# Designing an antibody against a bacterial thiamin transporter

A lone tryptophan sits on a helix at this site, among charged side chains and near a loop with accessible backbone. The target is a thiamin transporter membrane protein from Gammaproteobacteria, possibly just one domain of it. All structures and outcomes here are computed, and none has been measured.

Target sequence: MKLYRALCLVAALLGSAVWTQTAQAAEDPALDSATASAVVEQTVNLNQATSAELQLLKGVGPKTAEAIIAWREQEGPFQDVEQLLAIKGIGEKTLQAIRDRLTL

Starting antibody Fv: VH: EVQLVQSGAEVKKPGSSVKVSCKASGGTLDNLVFSWVRQAPGQGLEWMGAINATRGTANYAQKFQGRVTITADESTSTAYMELSSLRSEDTAVYYCARLDLEDNYLDYWGQGTLVTVSS VL: NFMLTQPHSVSESPGKTVTISCTRSSGSIELNSVQWYQQRPGSAPTTVIYEDSKRPSGVPDRFSGSIDSSSNSASLTISGLKTEDEADYYCQSLSSIPYGSVFGGGTKLTVL

Modelled complex:
């Protein structure tokens, strides 16, 4: 438990309207209310994510992220996360570690 | 060490079905994926389909979609491949193999099952 | 999907080196790992190379694998050829079908 409250202060903008809301790394109230431990559980859309967003996934470095992007450009959108196993550098341990964070 | 043992050779008539079994034993059998690969006489290897016995999901090559059914019994670590509407072109050795999910290659192969389709 | 094309046969003398090619028809060969299987007459295949260039335990280091991105191909190289290397060799990659495989047509290696 710990870091935050159901903070609303962070959050709206106007010129400084965001001042009403952002003041700090706290952007949307949903993110803030989830606590620090939930901060790393953002979902990543496998078909739309950038290389930088893919690299937020545990076990996915720059080369693997580029391979994922190249795969979807070459083969079309992912329809099943198990298709990641065809990509060089992704084995079952990596897939299990990230499966719950992936959306299509 | 994992070992895959397949059922024995079969002689079938055109239009019938065949069901080949593959039992895995030894080693750690978690997330066991059985892959089915056939080889007609004098021909190359041809992937037919696979099943993840733990998850219960099967996938098939388009060529065999509608004719092949792959099932598994996780409690006995056994997979089954059934090919229906047999024709002479289906005469082949049918292999099962384990797909290693970490390194993504077929690391253990069964001994093969010869299926002969003749009238 | 893609095809993997191999020469039908290659031959070489004992002690020499042979290279077997595997050319991918569409999409980049770098994207998927390439495996190589050896099949002796009457036997099931066994793996000699996985993940482009890695050897399973027990496979001698005279078997090596490589990727050439410019020709969109993989190669299996066998140095110090021995008569027991006479076999059929298949390249393989995973396909876009989950757990799916695409095999090359196979290459018969004759050791003369």

Numbering runs sequentially along each chain, without an antibody numbering scheme.

## 1. Light-chain Gly27 and Ser33

What happens with proline in place of light-chain Gly27 and isoleucine in place of light-chain Ser33, both in CDR-L1?

The candidate scores far below the starting design and is dropped. Gly27 grazes target Gln74, and Ser33 grazes target Ala86 and Lys88, but the altered antibody cannot be placed reliably. Proline's rigidity or isoleucine's bulk may distort the loop, though neither can be singled out.

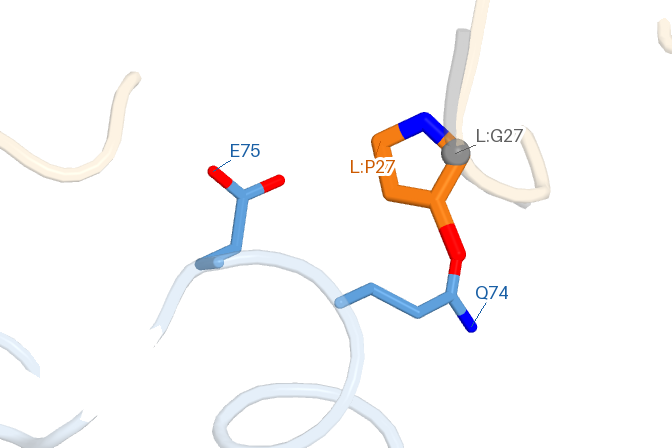
Proline (orange) in place of light-chain Gly27 (gray), with target Gln74 and Glu75 (blue). Only one of the repeated predictions is pictured each time, with dashes for its possible hydrogen bonds; only those that persist from model to model count as bonds in the text.

## 2. Light-chain Asn32

How does aspartate fare in place of light-chain Asn32, in CDR-L1?

It is computed to be highly unfavorable, so asparagine stays. Asparagine hydrogen-bonds to the backbone of target Ala86, whereas aspartate yields no dependable model of the complex. Although similar in shape, charged aspartate cannot donate a hydrogen bond, which probably matters beside a backbone carbonyl.

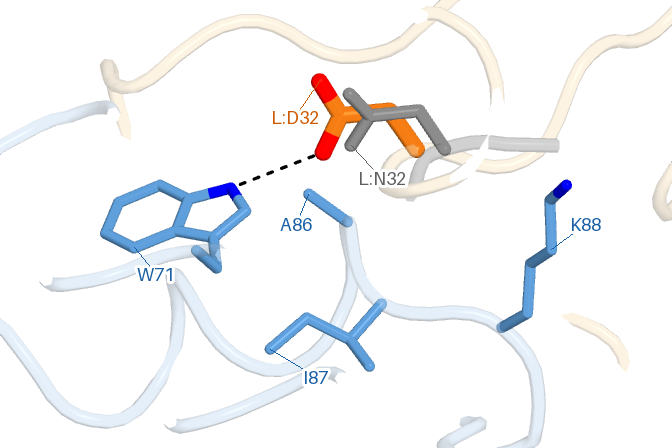
Aspartate in place of light-chain Asn32, with target Trp71, Ala86, Ile87 and Lys88.

## 3. Heavy-chain Asp100

What does asparagine do in place of heavy-chain Asp100, in CDR-H3?

Predicted binding is stronger, making this the best design so far. Neither residue keeps a lasting contact with the target, so the contacts do not explain the gain. Removing a charge might help the loop indirectly.

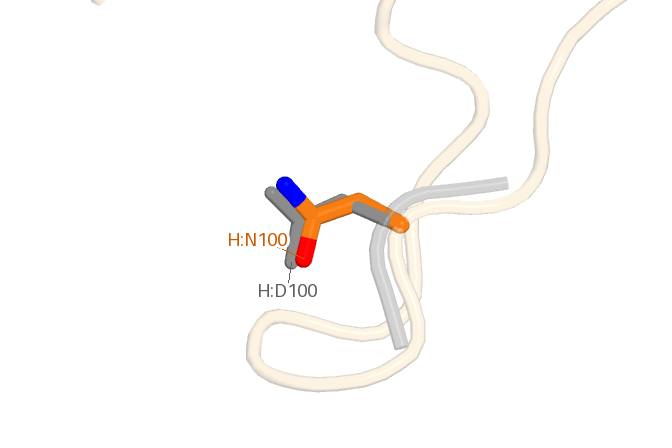
Asparagine in place of heavy-chain Asp100, with no target residue near enough to show.

## 4. Light-chain Tyr99

What follows from isoleucine in place of light-chain Tyr99, in CDR-L3?

This candidate scores far below the best design so far and is set aside. Tyrosine both rests against target Glu82 and hydrogen-bonds to it; with isoleucine, the antibody's placement becomes uncertain. Isoleucine has neither a flat ring nor a hydroxyl, and either loss could matter.

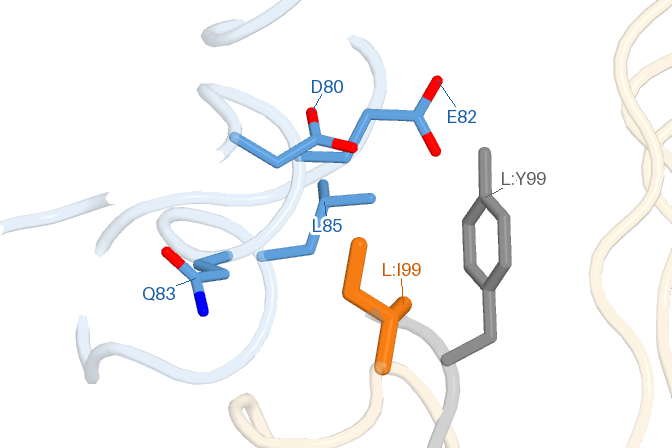
Isoleucine in place of light-chain Tyr99, with target Asp80, Glu82, Gln83 and Leu85.

## 5. Heavy-chain Arg55

How does the design respond to glutamate in place of heavy-chain Arg55, in CDR-H2?

Predicted binding is weaker, and arginine remains. Arginine forms a salt bridge with target Glu82, despite lying near the target's positive Arg99. Glutamate instead brings a negative charge close to Glu82, which apparently outweighs a new contact between light-chain Ser96 and target Glu75.

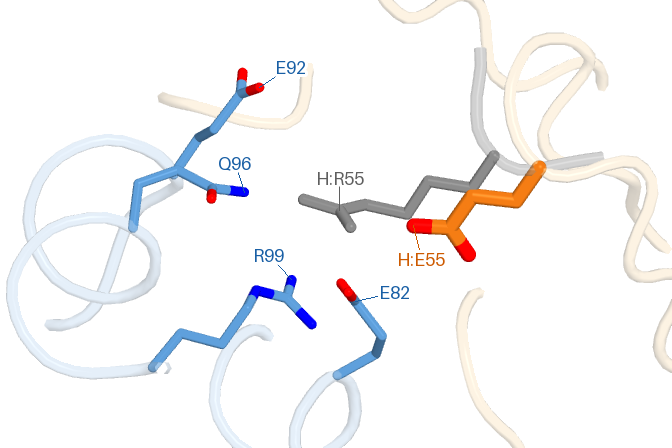
Glutamate in place of heavy-chain Arg55, with target Glu82, Glu92, Gln96 and Arg99.

## 6. Light-chain Ser95

What is the effect of tryptophan in place of light-chain Ser95, in CDR-L3?

The replacement is computed to be very unfavorable and is not kept. Both residues only brush target Ala86. Elsewhere, light-chain Ser96 gains contact with target Glu75, while light-chain Arg24 loses its salt bridge to that glutamate. The large ring may displace neighboring loops.

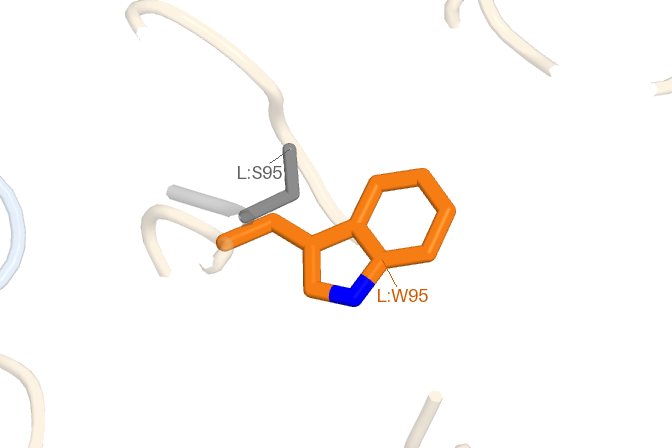
Tryptophan in place of light-chain Ser95, with no target residue in drawing range.

## 7. Heavy-chain Asn31 and light-chain Ser95

What about histidine in place of heavy-chain Asn31, in CDR-H1, together with leucine in place of light-chain Ser95?

The pair scores below the best design so far and is discarded. Asparagine's hydrogen bond to target Glu92 gives way to a glancing contact, while leucine, like serine, hardly reaches target Ala86. Light-chain Leu31 also loses its backbone hydrogen bond with target Lys88. Either replacement could be responsible.

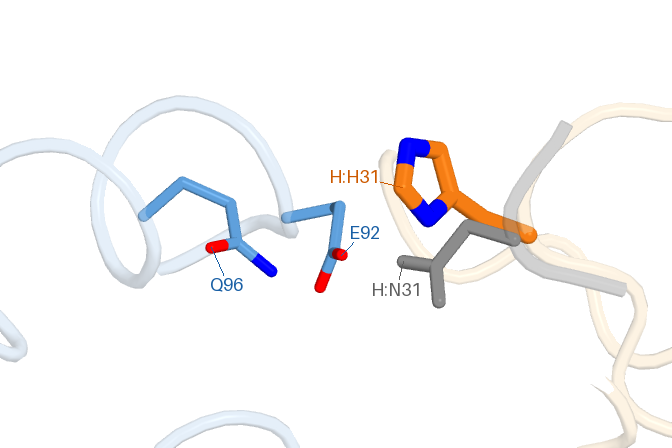
Histidine in place of heavy-chain Asn31, with target Glu92 and Gln96.

## 8. Light-chain Asn32

How does serine do in place of light-chain Asn32?

It is computed to be favorable and joins heavy-chain Asn100 in the best design so far. Serine keeps the hydrogen bond to the backbone of target Ala86, so the contacts alone show no reason for the gain. A smaller donor may simply fit more comfortably.

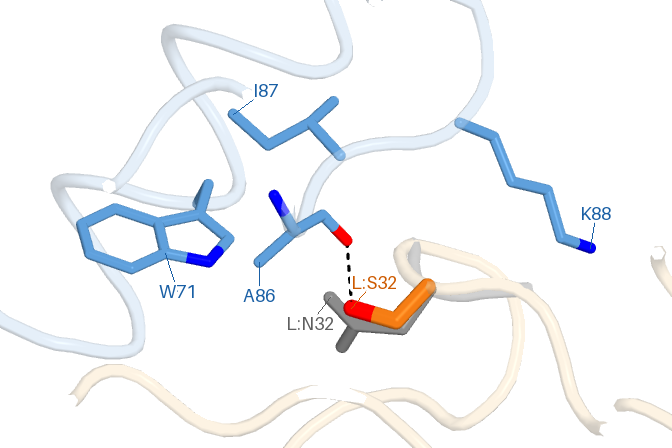
Serine in place of light-chain Asn32, with target Trp71, Ala86, Ile87 and Lys88.

## 9. Light-chain Leu94

What comes of isoleucine in place of light-chain Leu94, in CDR-L3?

Predicted binding is much weaker, so leucine stays. Both isomers lie against target Ala86, but other contacts shift. Heavy-chain Glu102 loses its hydrogen bonds to the backbone of target Glu92 and Lys93, and light-chain Arg24 loses its salt bridge with target Glu75.

A new salt bridge from heavy-chain Glu102 to target Lys93 and a hydrogen bond from heavy-chain Asn52 to target Glu92 seem not to compensate. Branching nearer the backbone may change how the whole antibody sits.

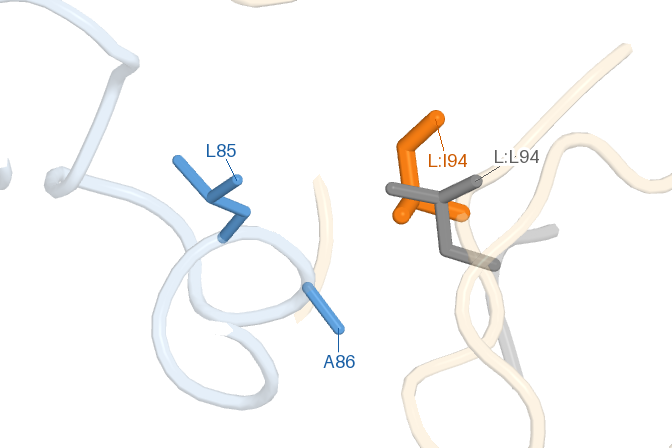
Isoleucine in place of light-chain Leu94, with target Leu85 and Ala86.

## 10. Light-chain Ser96

Where does glycine in place of light-chain Ser96, in CDR-L3, leave the design?

It scores about the same, and serine is retained. Contact with target Trp71 disappears, but the hydrogen bond from this position's backbone to target Gln83 survives. The side chain therefore seems to contribute little overall.

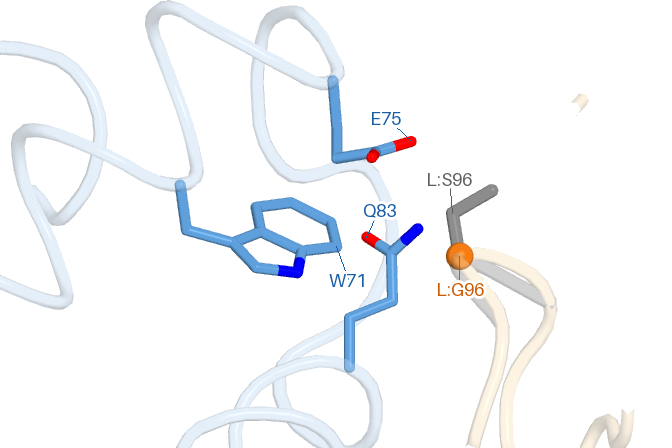
Glycine in place of light-chain Ser96, with target Trp71, Glu75 and Gln83.

## 11. Light-chain Tyr99

What happens with aspartate in place of light-chain Tyr99?

The candidate scores far below the best design so far, and tyrosine stays. Packing and hydrogen bonding with target Glu82 give way to two negative charges close together. Heavy-chain Arg55 gains a salt bridge with target Glu92, but heavy-chain Glu102 loses both bonds to the target backbone. Repulsion probably contributes, although uncharged isoleucine's poor result suggests that losing tyrosine is itself costly.

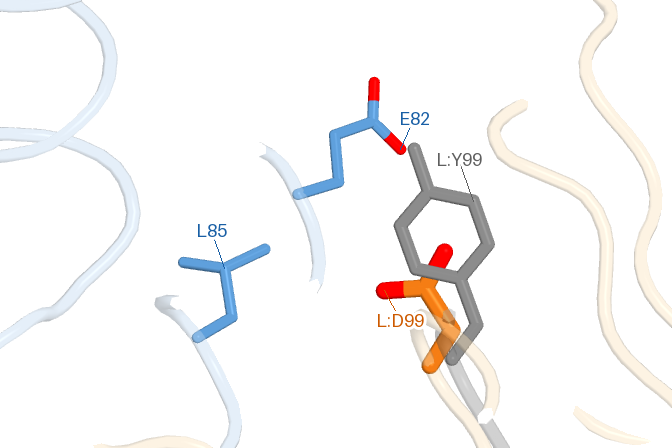
Aspartate in place of light-chain Tyr99, with target Glu82 and Leu85.

## 12. Light-chain Ser32

How does tryptophan fare in place of light-chain Ser32?

It is computed to be strongly unfavorable and is dropped. The ring lies against target Trp71 and Ala86 but gives up serine's hydrogen bond to the Ala86 backbone. Light-chain Leu31 loses its packing with Trp71, and light-chain Arg24 its salt bridge with target Glu75. Together, the variants here suggest a preference for a small, neutral donor.

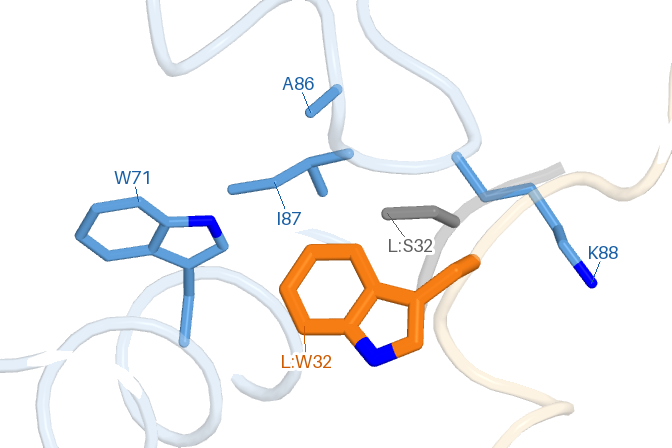
Tryptophan in place of light-chain Ser32, with target Trp71, Ala86, Ile87 and Lys88.

## 13. Heavy-chain Asn104 and light-chain Ser95

What results from glutamine in place of heavy-chain Asn104, in CDR-H3, with threonine in place of light-chain Ser95?

The candidate scores above the best design so far, and both replacements are carried forward. Just before the change, asparagine hydrogen-bonds to the target backbone only at Leu85; the longer glutamine bonds to it at Leu85, Ile87 and Ile90. Threonine, like serine, only skims target Ala86, and light-chain Ser96 gains contact with target Glu75. The extra bonds are a plausible cause, but neither replacement is tested alone.

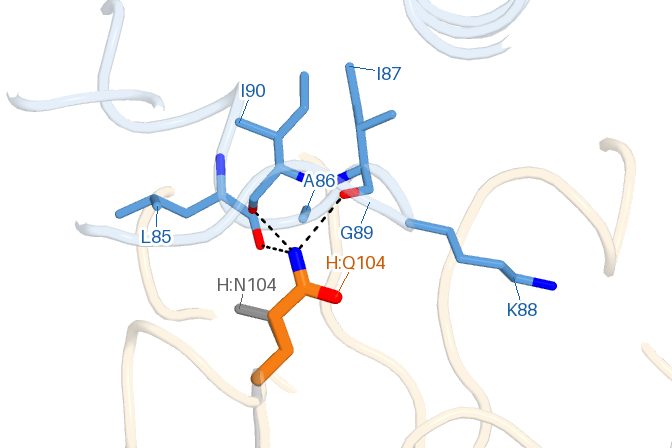
Glutamine in place of heavy-chain Asn104, with target residues Leu85 through Ile90.

## 14. Light-chain Gly27

What does leucine do in place of light-chain Gly27?

Predicted binding is weaker, so glycine remains. Leucine presses against target Gln74 and Glu75, where glycine scarcely meets Gln74, so the contacts do not account for the decline. The loop may need a backbone shape that glycine adopts easily, which would also fit the earlier candidate containing proline.

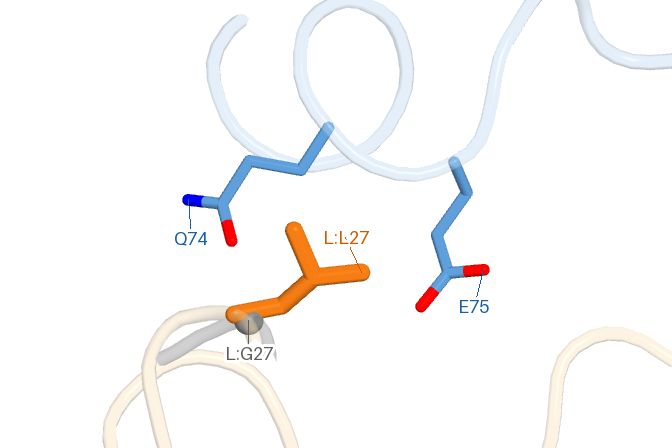
Leucine in place of light-chain Gly27, with target Gln74 and Glu75.

## 15. Heavy-chain Glu102

How does the design respond to aspartate in place of heavy-chain Glu102, in CDR-H3?

Predicted binding is essentially unchanged, and glutamate is kept. Packing moves from target Gly91 and Lys93 to target Glu92, but both acids hydrogen-bond to the backbone of Glu92 and Lys93. Those bonds appear to matter more than side-chain length.

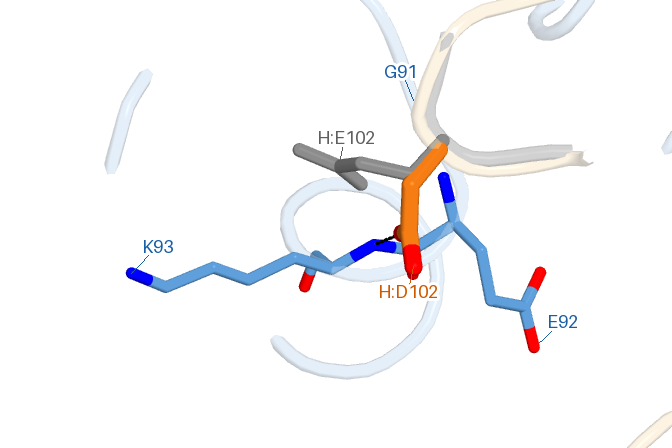
Aspartate in place of heavy-chain Glu102, with target Gly91, Glu92 and Lys93.

## The resulting design

Candidate 13 is the best overall, scoring far above the start with a confidently modelled interface. It carries heavy-chain Asn100 and Gln104, and light-chain Ser32 and Thr95.

Final sequence: VH: EVQLVQSGAEVKKPGSSVKVSCKASGGTLDNLVFSWVRQAPGQGLEWMGAINATRGTANYAQKFQGRVTITADESTSTAYMELSSLRSEDTAVYYCARLNLEDQYLDYWGQGTLVTVSS VL: NFMLTQPHSVSESPGKTVTISCTRSSGSIELSSVQWYQQRPGSAPTTVIYEDSKRPSGVPDRFSGSIDSSSNSASLTISGLKTEDEADYYCQSLTSIPYGSVFGGGTKLTVL

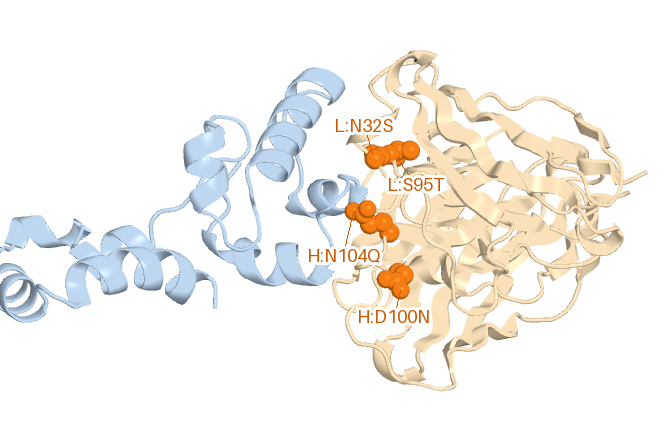
The final complex, with the target pale blue, the antibody pale orange and the changed side chains as orange spheres.

## What this target wants

The predictions favor polar side chains that meet the target's backbone: a small, neutral donor at light-chain 32 for target Ala86, and either acid at heavy-chain 102 for target Glu92 and Lys93. Heavy-chain Gln104 reaches the backbone of target Leu85, Ile87 and Ile90, and is favored in combination with light-chain Thr95. Away from direct contact, asparagine is preferred to aspartate at heavy-chain 100.

Target Glu82 is best served by positive heavy-chain Arg55 and aromatic, hydrogen-bonding light-chain Tyr99. In the model, light-chain Leu31 covers target Trp71, light-chain Leu94 meets target Ala86, heavy-chain Leu101 rests on target Leu85, and light-chain Arg24 pairs with target Glu75. Of these four, only Leu94 is tested by replacement.

The predictions disfavor acids at heavy-chain 55 and light-chain 32 or 99, isoleucine at light-chain 94 or 99, and bulky side chains at light-chain 27, 32 or 95, even where they add contact.